# Mutating a nanobody against a Nocardia DUF7668 protein

The target was a DUF7668 domain-containing protein from Nocardia.

Target sequence: MKSNMPGYGQFPVKDELQRPVAGVWRPVLQSVVRALACGDYQLIGEIDSVEPISDTVAAHIRGNIDSYGATLVELPDQTWETSCTMWRGGQSWLALVDLWTAEEGRSDLCLEVDICETDVGFRFEIHMVYTP

Starting nanobody (VHH, numbered sequentially along the chain): QVQLVESGGGLVRTGGSLRLSCAASGSIFVGNNIKWYRQAPGLQREWIATIASNDIIFYASSVEGRFTGSRENEETVYLYLNNLEPEDTAVYYCEVLLLRQRPLYWGQGTQVTVSS

Computed backbone of the complex, before any changes:
């Protein structure tokens, strides 16, 4: 086989609907959350295509996770059933990635990521972790 | 349907100041974070500031110390642009994510042009 590729859903869509997180973005987002779960809020380990997180933003992310009081874990596949993306026009999207904790499974914590398309792929900028 | 309207842009000389406004119908700023972005021709949209619902404000390094955000009331926020430079020339947008149902709103933008 097999020429039956799952075509849609792998790449981002440019429309005004809420969409699932594009498949091509998922490995990078998994790497980001793995770093946060290990306490690397500044992404010192560097992740390709991801902008460094400034000291100020990292402090807010750490504070929000600490005050939430649960233990982040790596993203399970189930997160892609609820996480979403919204196109902003041009080459820019907002991704909202639902975070998971050891104590709860799916938590109220959400990772907010700006994603833009470049000539060679995508660039990711981490903005915040929040609760609704 | 909720609408966001940015205003206050214009032409200003290097070193000048402007106050941008973002007005919304309804109280959508309450309990939600408001972000300011800008986009210059040929460049990608750039985040510049977030006004959090708890009044903590944080800024991109390119504007920190020069730009100040504030919340006027439940329907209006401001972005004060000081010590403007030609590199600040862009269309400025405000954006709100409603956290429960996750609709994202942004306006048409307001043009800021900084001349030498």
């Amino acid at each position: 086989m097999k020429s039956n590729m799952p075509g849609y859903g792998q790449f981002p869509v440019k429309d005004e609907l809420q969409r699932p997180v594009a498949g091509v973005w998922r490995p990078v987002l998994q790497s980001v959350v793995r770093a946060l779960a290990c306490g690397d809020y500044q992404l010192i380990g560097e992740i390709d295509s991801v902008e460094p997180i400034s000291d100020t933003v990292a402090a807010h992310i750490r504070g929000n996770i600490d005050s939430y009081g649960a233990t982040l874990v790596e993203l399970p596949d189930q997160t892609w059933e609820t996480s979403c993306t919204m196109w902003r026009g041009g080459q820019s999207w907002l991704a909202l990635v639902d975070l998971w904790t050891a104590e709860e499974g799916r938590s109220d914590l959400c990772l907010e990521v700006d994603i833009c398309e470049t000539d060679v792929g995508f660039r990711f900028e981490i903005h915040m972790v929040y609760t609704p | 349907q909720v609408q966001l309207v940015e205003s206050g842009g214009g032409l200003v000389r290097t070193g000048g100041s402007l106050r941008l406004s973002c007005a919304a119908s309804g109280s959508i700023f309450v309990g939600n974070n408001i972000k300011w972005y800008r986009q210059a021709p040929g460049l990608q949209r750039e985040w510049i500031a977030t006004i959090a619902s708890n009044d903590i404000i944080f800024y991109a390094s390119s504007v920190e110390g020069r730009f100040t955000g504030s919340r006027e009331n439940e329907e209006t926020v401001y972005l004060y642009l000081n010590n403007l430079e030609p590199e600040d020339t862009a269309v400025y947008y405000c954006e709100v994510l409603l956290l429960r149902q996750r609709p994202l709103y942004w306006g048409q933008g307001t043009q800021v042009t900084v001349s030498s």

Every structure and binding outcome here was computed, and nothing was measured.

## The surface around target M128 and H60

The N33D variant of the binder was predicted to engage the target less strongly than the starting sequence did. Binder N33, in CDR1, had rested against target M128, and with aspartate there, no reliable bound pose emerged. The two side chains are nearly the same size, so the likely problem was a negative charge beside a hydrophobic methionine and near the acidic target E112.

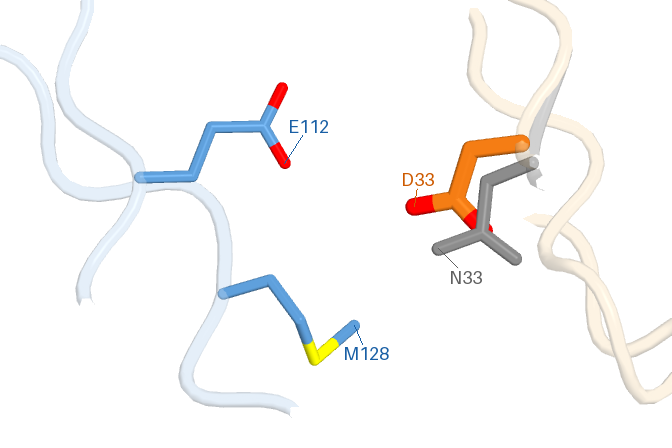
N33D with target E112 and M128, showing the old side chain in gray, the new one in orange and target residues in blue. Throughout, dashed lines are the polar contacts of just the one model drawn; the description keeps to bonds found in a majority of the models.

The modelled affinity conferred by I56F roughly equalled that of the parent sequence, meaning the best design so far. This CDR2 residue lay against target H60 as either isoleucine or phenylalanine. The ring found no new partner, and the binder kept I56.

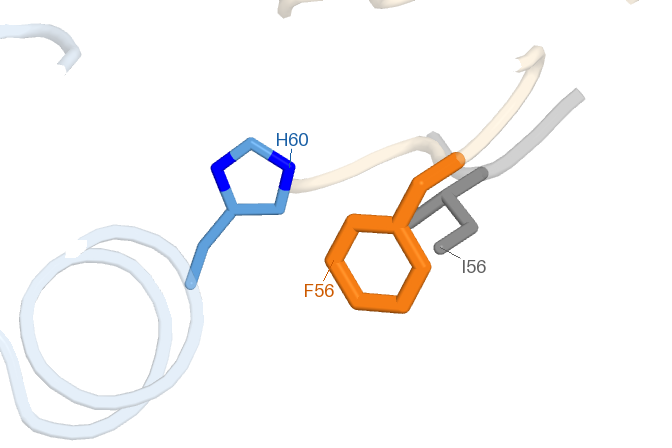
I56F with target H60.

Compared with the parent sequence, the binder carrying T50D showed a loss of predicted affinity. Binder T50, in CDR2, had only grazed target M128, yet the mutant could not be placed with confidence. A carboxylate is costly to strip of water, which may matter even where the original residue made little contact.

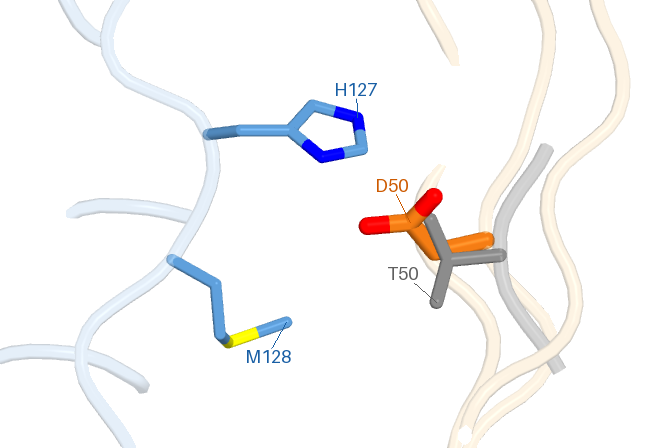
T50D with target H127 and M128.

## The charged patch and the CDR3 contacts

The K35H mutant was predicted to bind far more weakly than the parent sequence. Binder K35, in CDR1, had formed a salt bridge with target E112, despite lying near the positive target R88. Histidine gave no dependable pose. Being shorter and mostly neutral, it probably could not replace the salt bridge, and any relief of repulsion seemed too small to compensate.

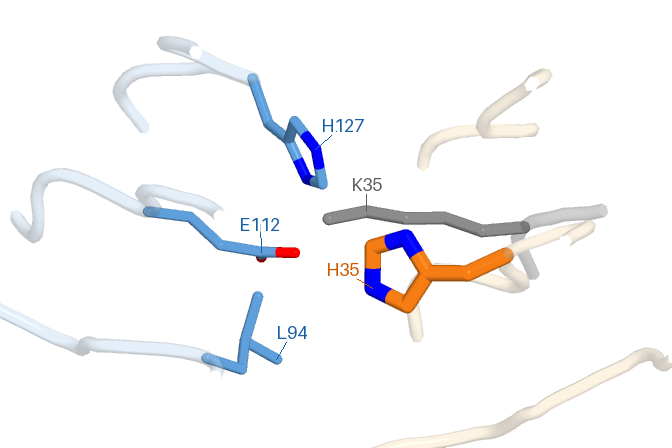
K35H with target L94, E112 and H127.

With L99W, computed affinity trailed that of the parent sequence. Binder L99, in CDR3, had nestled against target Y130 and P132, whose rings suit a hydrophobic partner. The mutant had no convincing bound structure, so it is only an inference that tryptophan was too bulky for the space.

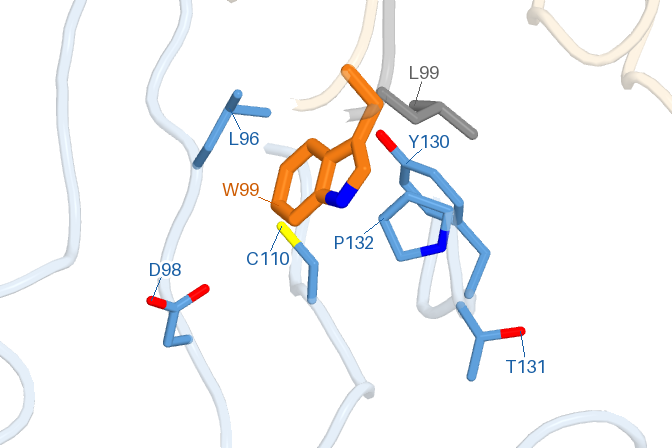
L99W with target L96, C110, Y130 and P132.

The binder carrying N33D+F58L+E95N showed a large predicted loss of affinity. In the parent sequence, N33 touched target M128, F58 in CDR2 touched target H60 and M128, and E95 in CDR3 formed a salt bridge with target R88. No trustworthy pose remained. Neutralizing E95 plausibly added to the cost already seen for N33D, but the effects could not be separated. The starting sequence remained the parent.

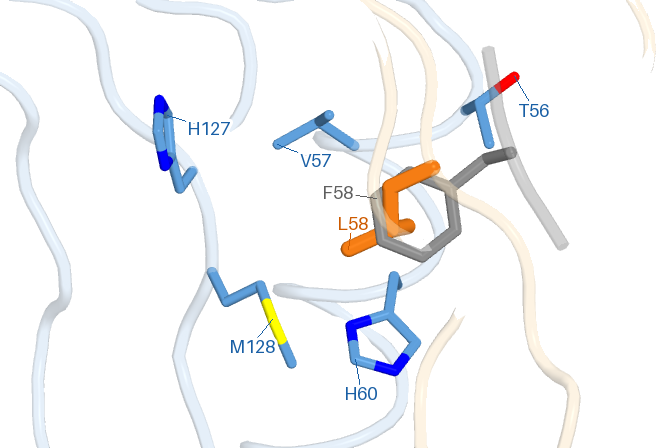
F58L with target T56, V57, H60, H127 and M128.

## CDR2, target T131 and the target helix

The S53R variant was predicted to engage the target more strongly than the parent sequence did. Binder S53, in CDR2, had no lasting contact, whereas arginine hydrogen-bonded to the backbone of target T131. Its length and its hydrogen bond donors apparently let it reach a loop that serine could not. S53R was carried forward.

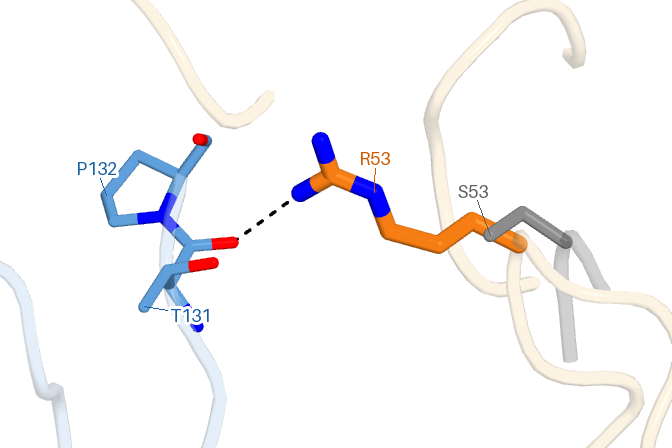
S53R with target T131 and P132.

The expected affinity of R53K+F58Y+L99M fell far below that of the new parent sequence. Binder R53 had bonded to target T131, F58 had leaned on target T56 and H60, and L99 had met target Y130 and P132. The mutant's placement was uncertain. Each swap looks conservative, but together they removed a guanidinium group, added a hydroxyl and traded a branched side chain for a flexible one. Any of these could have mattered.

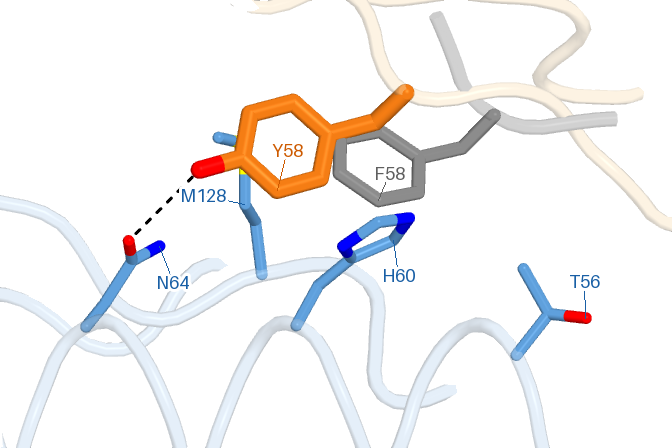
F58Y with target T56, H60, N64 and M128.

Relative to the parent sequence, T50R+F58H+L104F brought a steep drop in modelled affinity. Binder T50 had brushed target M128, F58 had sat against target T56 and H60, and L104 in CDR3 had covered target M86 and L94. Without a credible pose, the cause stayed open. Both charges had now appeared at binder position 50 in lower-ranked mutants, though only aspartate was tested alone.

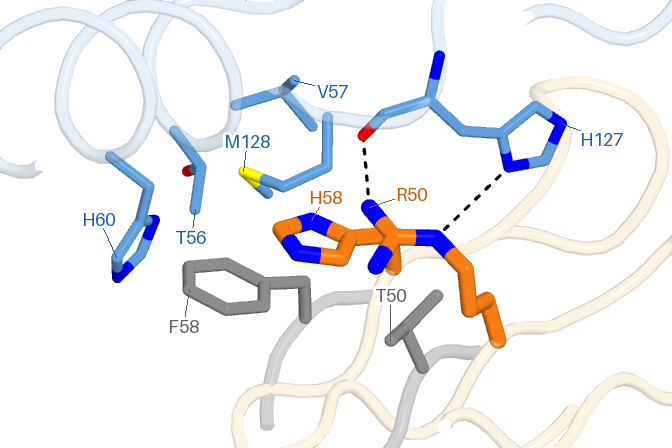
F58H and T50R with target T56, V57, H60, H127 and M128.

The N54D mutant was computed to bind more tightly than the parent sequence. Binder N54, in CDR2, had lacked a stable partner, while aspartate formed a hydrogen bond with H60 on the target helix. A carboxylate is a good acceptor for a histidine NH, which probably explained the gain. N54D joined S53R in the parent sequence.

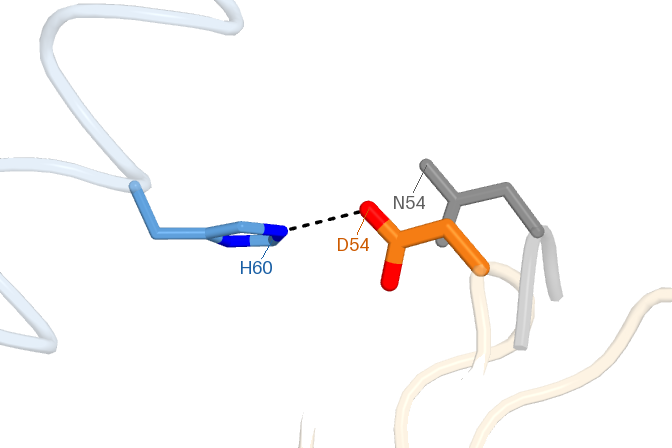
N54D with target H60.

The predicted affinity conferred by F58L alone trailed that of the parent sequence. Binder F58 had spanned target T56, V57 and H60, and leucine kept V57 and H60 but lost T56. In this background the smaller side chain seemed to cover the helix less well, and a new hydrogen bond from binder K35 to target H127 did not make up the difference.

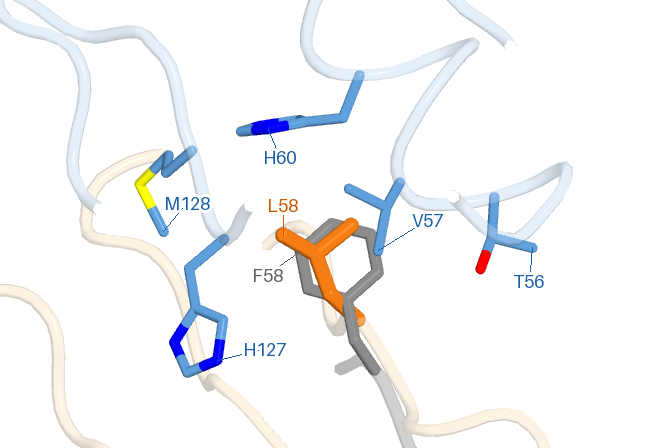
F58L with target T56, V57, H60, H127 and M128.

The binder carrying V30I+A52L+F58L lost predicted affinity relative to the parent sequence. Position 30, in CDR1, had no persistent contact before or after. In CDR2, A52 had skimmed target M128, while L52 pressed on both M128 and H60, and binder L58 retained only target H60.

Elsewhere, binder D54 lost its hydrogen bond to target H60, K35 its salt bridge to target D114, and framework Q44 its hydrogen bond to the backbone of target E117. The new packing may have come at the expense of these polar contacts.

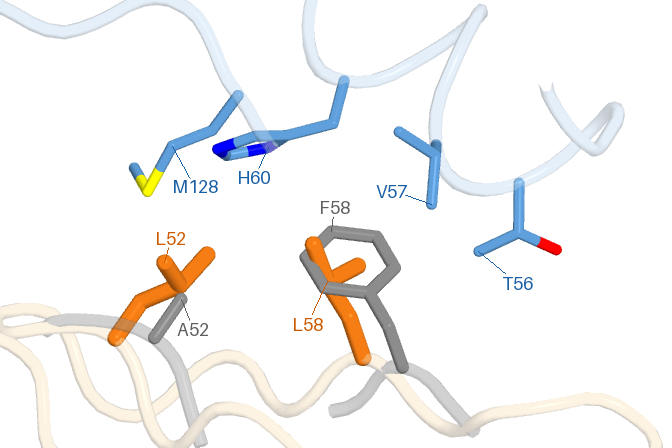
F58L and A52L with target T56, V57, H60 and M128.

The A52L single mutant was predicted to engage the target far less strongly than the parent sequence did. Leucine exchanged alanine's light touch on target M128 for contact with target H60. Binder D54 again lost its bond to H60, and binder N33 came away from M128.

New hydrogen bonds joined binder Q44 to target R123 and binder T50 to target H127, and binder F58 reached target M128, but these did not compensate. Bulk at position 52 probably shifted how CDR2 sat, and the parent kept its alanine.

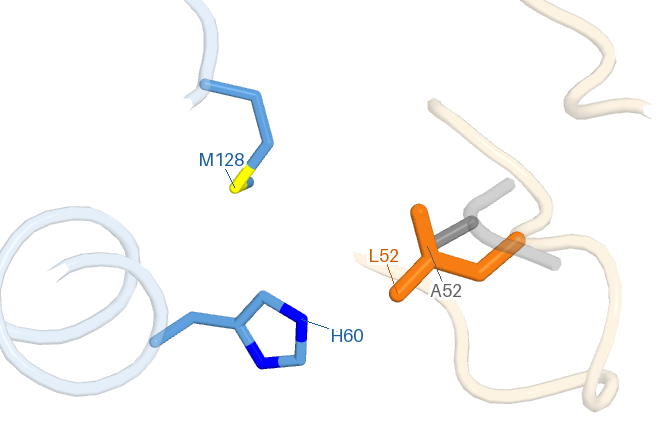
A52L with target H60 and M128.

## The CDRs and the target loops at Q18 and P132

Computed affinity for R53L+L99D+R100W lay far below that of the parent sequence. Binder L53 could not make arginine's hydrogen bond to target T131, and D99 gave up leucine's contacts with target Y130 and P132. At CDR3 position 100, a glancing contact with target P132 became an equally faint one with target Q18.

Binder framework residues Y37 and R45 also drew away from target R88, and binder R102 lost its backbone hydrogen bond to target Q18. Releasing the target's C-terminal loop at both 53 and 99 may have let the whole binder shift.

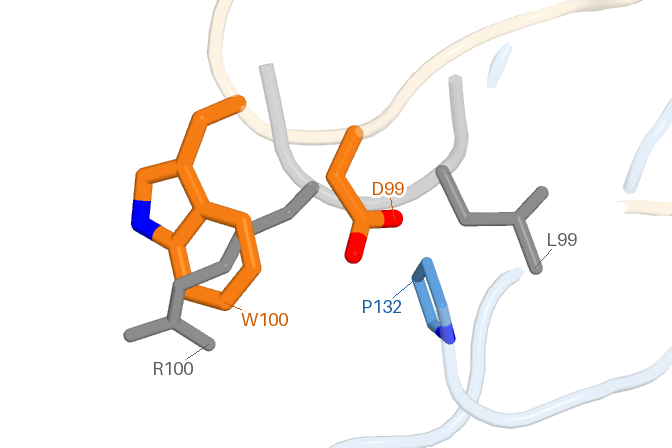
R100W and L99D with target P132, the old binder laid onto the new pose.

Compared with the parent sequence, the binder carrying F58L+Q101S+P103V showed a large gain in predicted affinity. Here binder L58 kept phenylalanine's contacts with target T56, V57 and H60. In CDR3, Q101 and P103 had only grazed target Q18, and neither replacement made a steady contact. Nearby, however, binder L99 gained packing against target L96, C110 and T131.

Since F58L alone had been unfavorable, the CDR3 pair probably helped, perhaps by reshaping the loop so that L99 settled further in. Neither was tested separately, and all three mutations were carried forward.

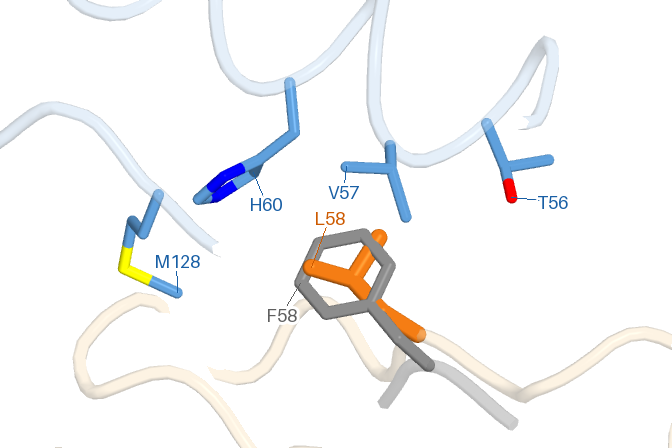
F58L with target T56, V57, H60 and M128.

The N33W+R53N+I56V variant was expected to bind much more weakly than this parent sequence. Binder W33 kept target M128 and added Y130, and V56 still touched target H60. Binder N53, though, lost arginine's hydrogen bonds to the backbone and side chain of target T131. Binder K35 also moved away from target R88 and H127, and framework W47 from target E125. Losing the arginine was a plausible cause, but the bulky tryptophan could also have displaced its neighbors.

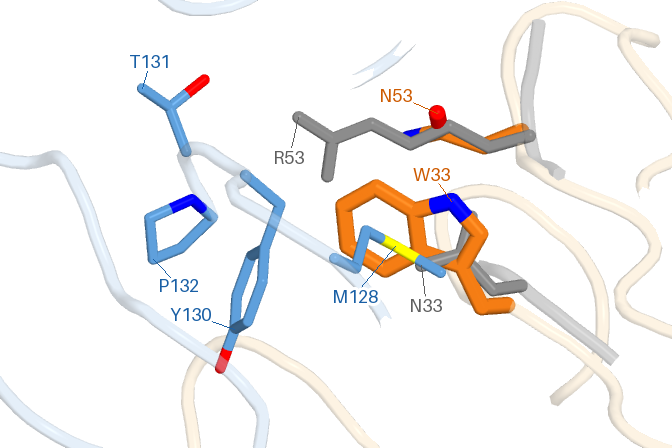
N33W and R53N with target M128, Y130, T131 and P132.

The modelled affinity conferred by R100Y about matched that of the parent sequence. Arginine and tyrosine both lay against target P132, suggesting that this CDR3 contact did not need a positive charge. The binder kept R100.

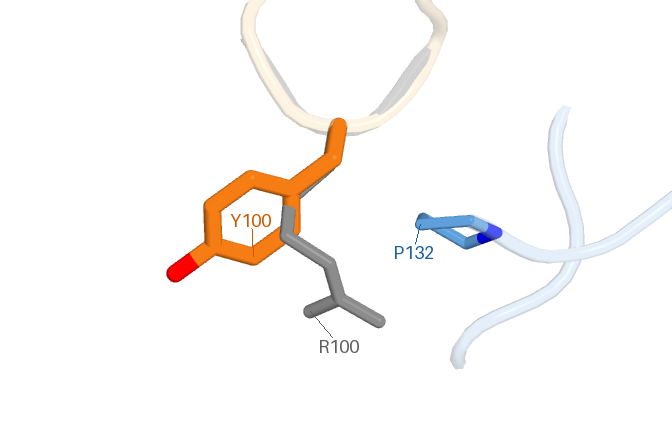
R100Y with target P132.

## The interface as a whole

The best design overall was S53R+N54D+F58L+Q101S+P103V. It was predicted to bind far more strongly than the starting nanobody, with a confidently modelled interface.

Final sequence: QVQLVESGGGLVRTGGSLRLSCAASGSIFVGNNIKWYRQAPGLQREWIATIARDDIILYASSVEGRFTGSRENEETVYLYLNNLEPEDTAVYYCEVLLLRSRVLYWGQGTQVTVSS

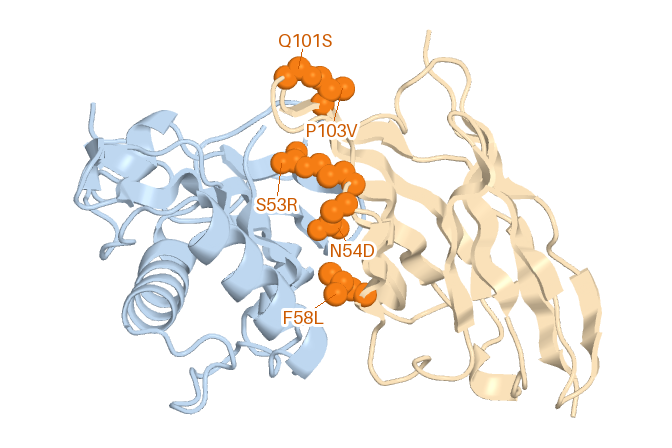
The whole final complex, with the target in pale blue, the binder in pale orange and the side chains that differ from the start as orange spheres.

The predictions favored a binder that matched the charges on the target's strands. Binder K35 paired with target E112, and binder E95 with target R88. From the framework, Y37 hydrogen-bonded to target R88 and D114, W106 lay against target R88, and W47 covered target E125 and H127. In CDR3, R102 formed a salt bridge with target D98. Of these binder residues, only K35 was mutated alone, so the case for the others rested mainly on their contacts.

In CDR2, the predictions favored a long hydrogen bond donor at 53, with arginine reaching target T131, and an acceptor at 54, with aspartate meeting target H60. Position 52 did best small, while 56 accepted isoleucine or phenylalanine. Position 58 suited a hydrophobic side chain covering the target helix, although leucine came out ahead only alongside Q101S+P103V.

In CDR3, the favored design had L97 and L104 over target L94, and L99 against target L96, C110 and the loop-side stretch from Y130 to P132. Binder position 100 tolerated either arginine or tyrosine.

The predictions argued against aspartate at binder positions 33 and 50, histidine in place of K35, leucine at 52 and tryptophan at 99. Every mutant that gave up R53 also fared far worse, though each carried other mutations.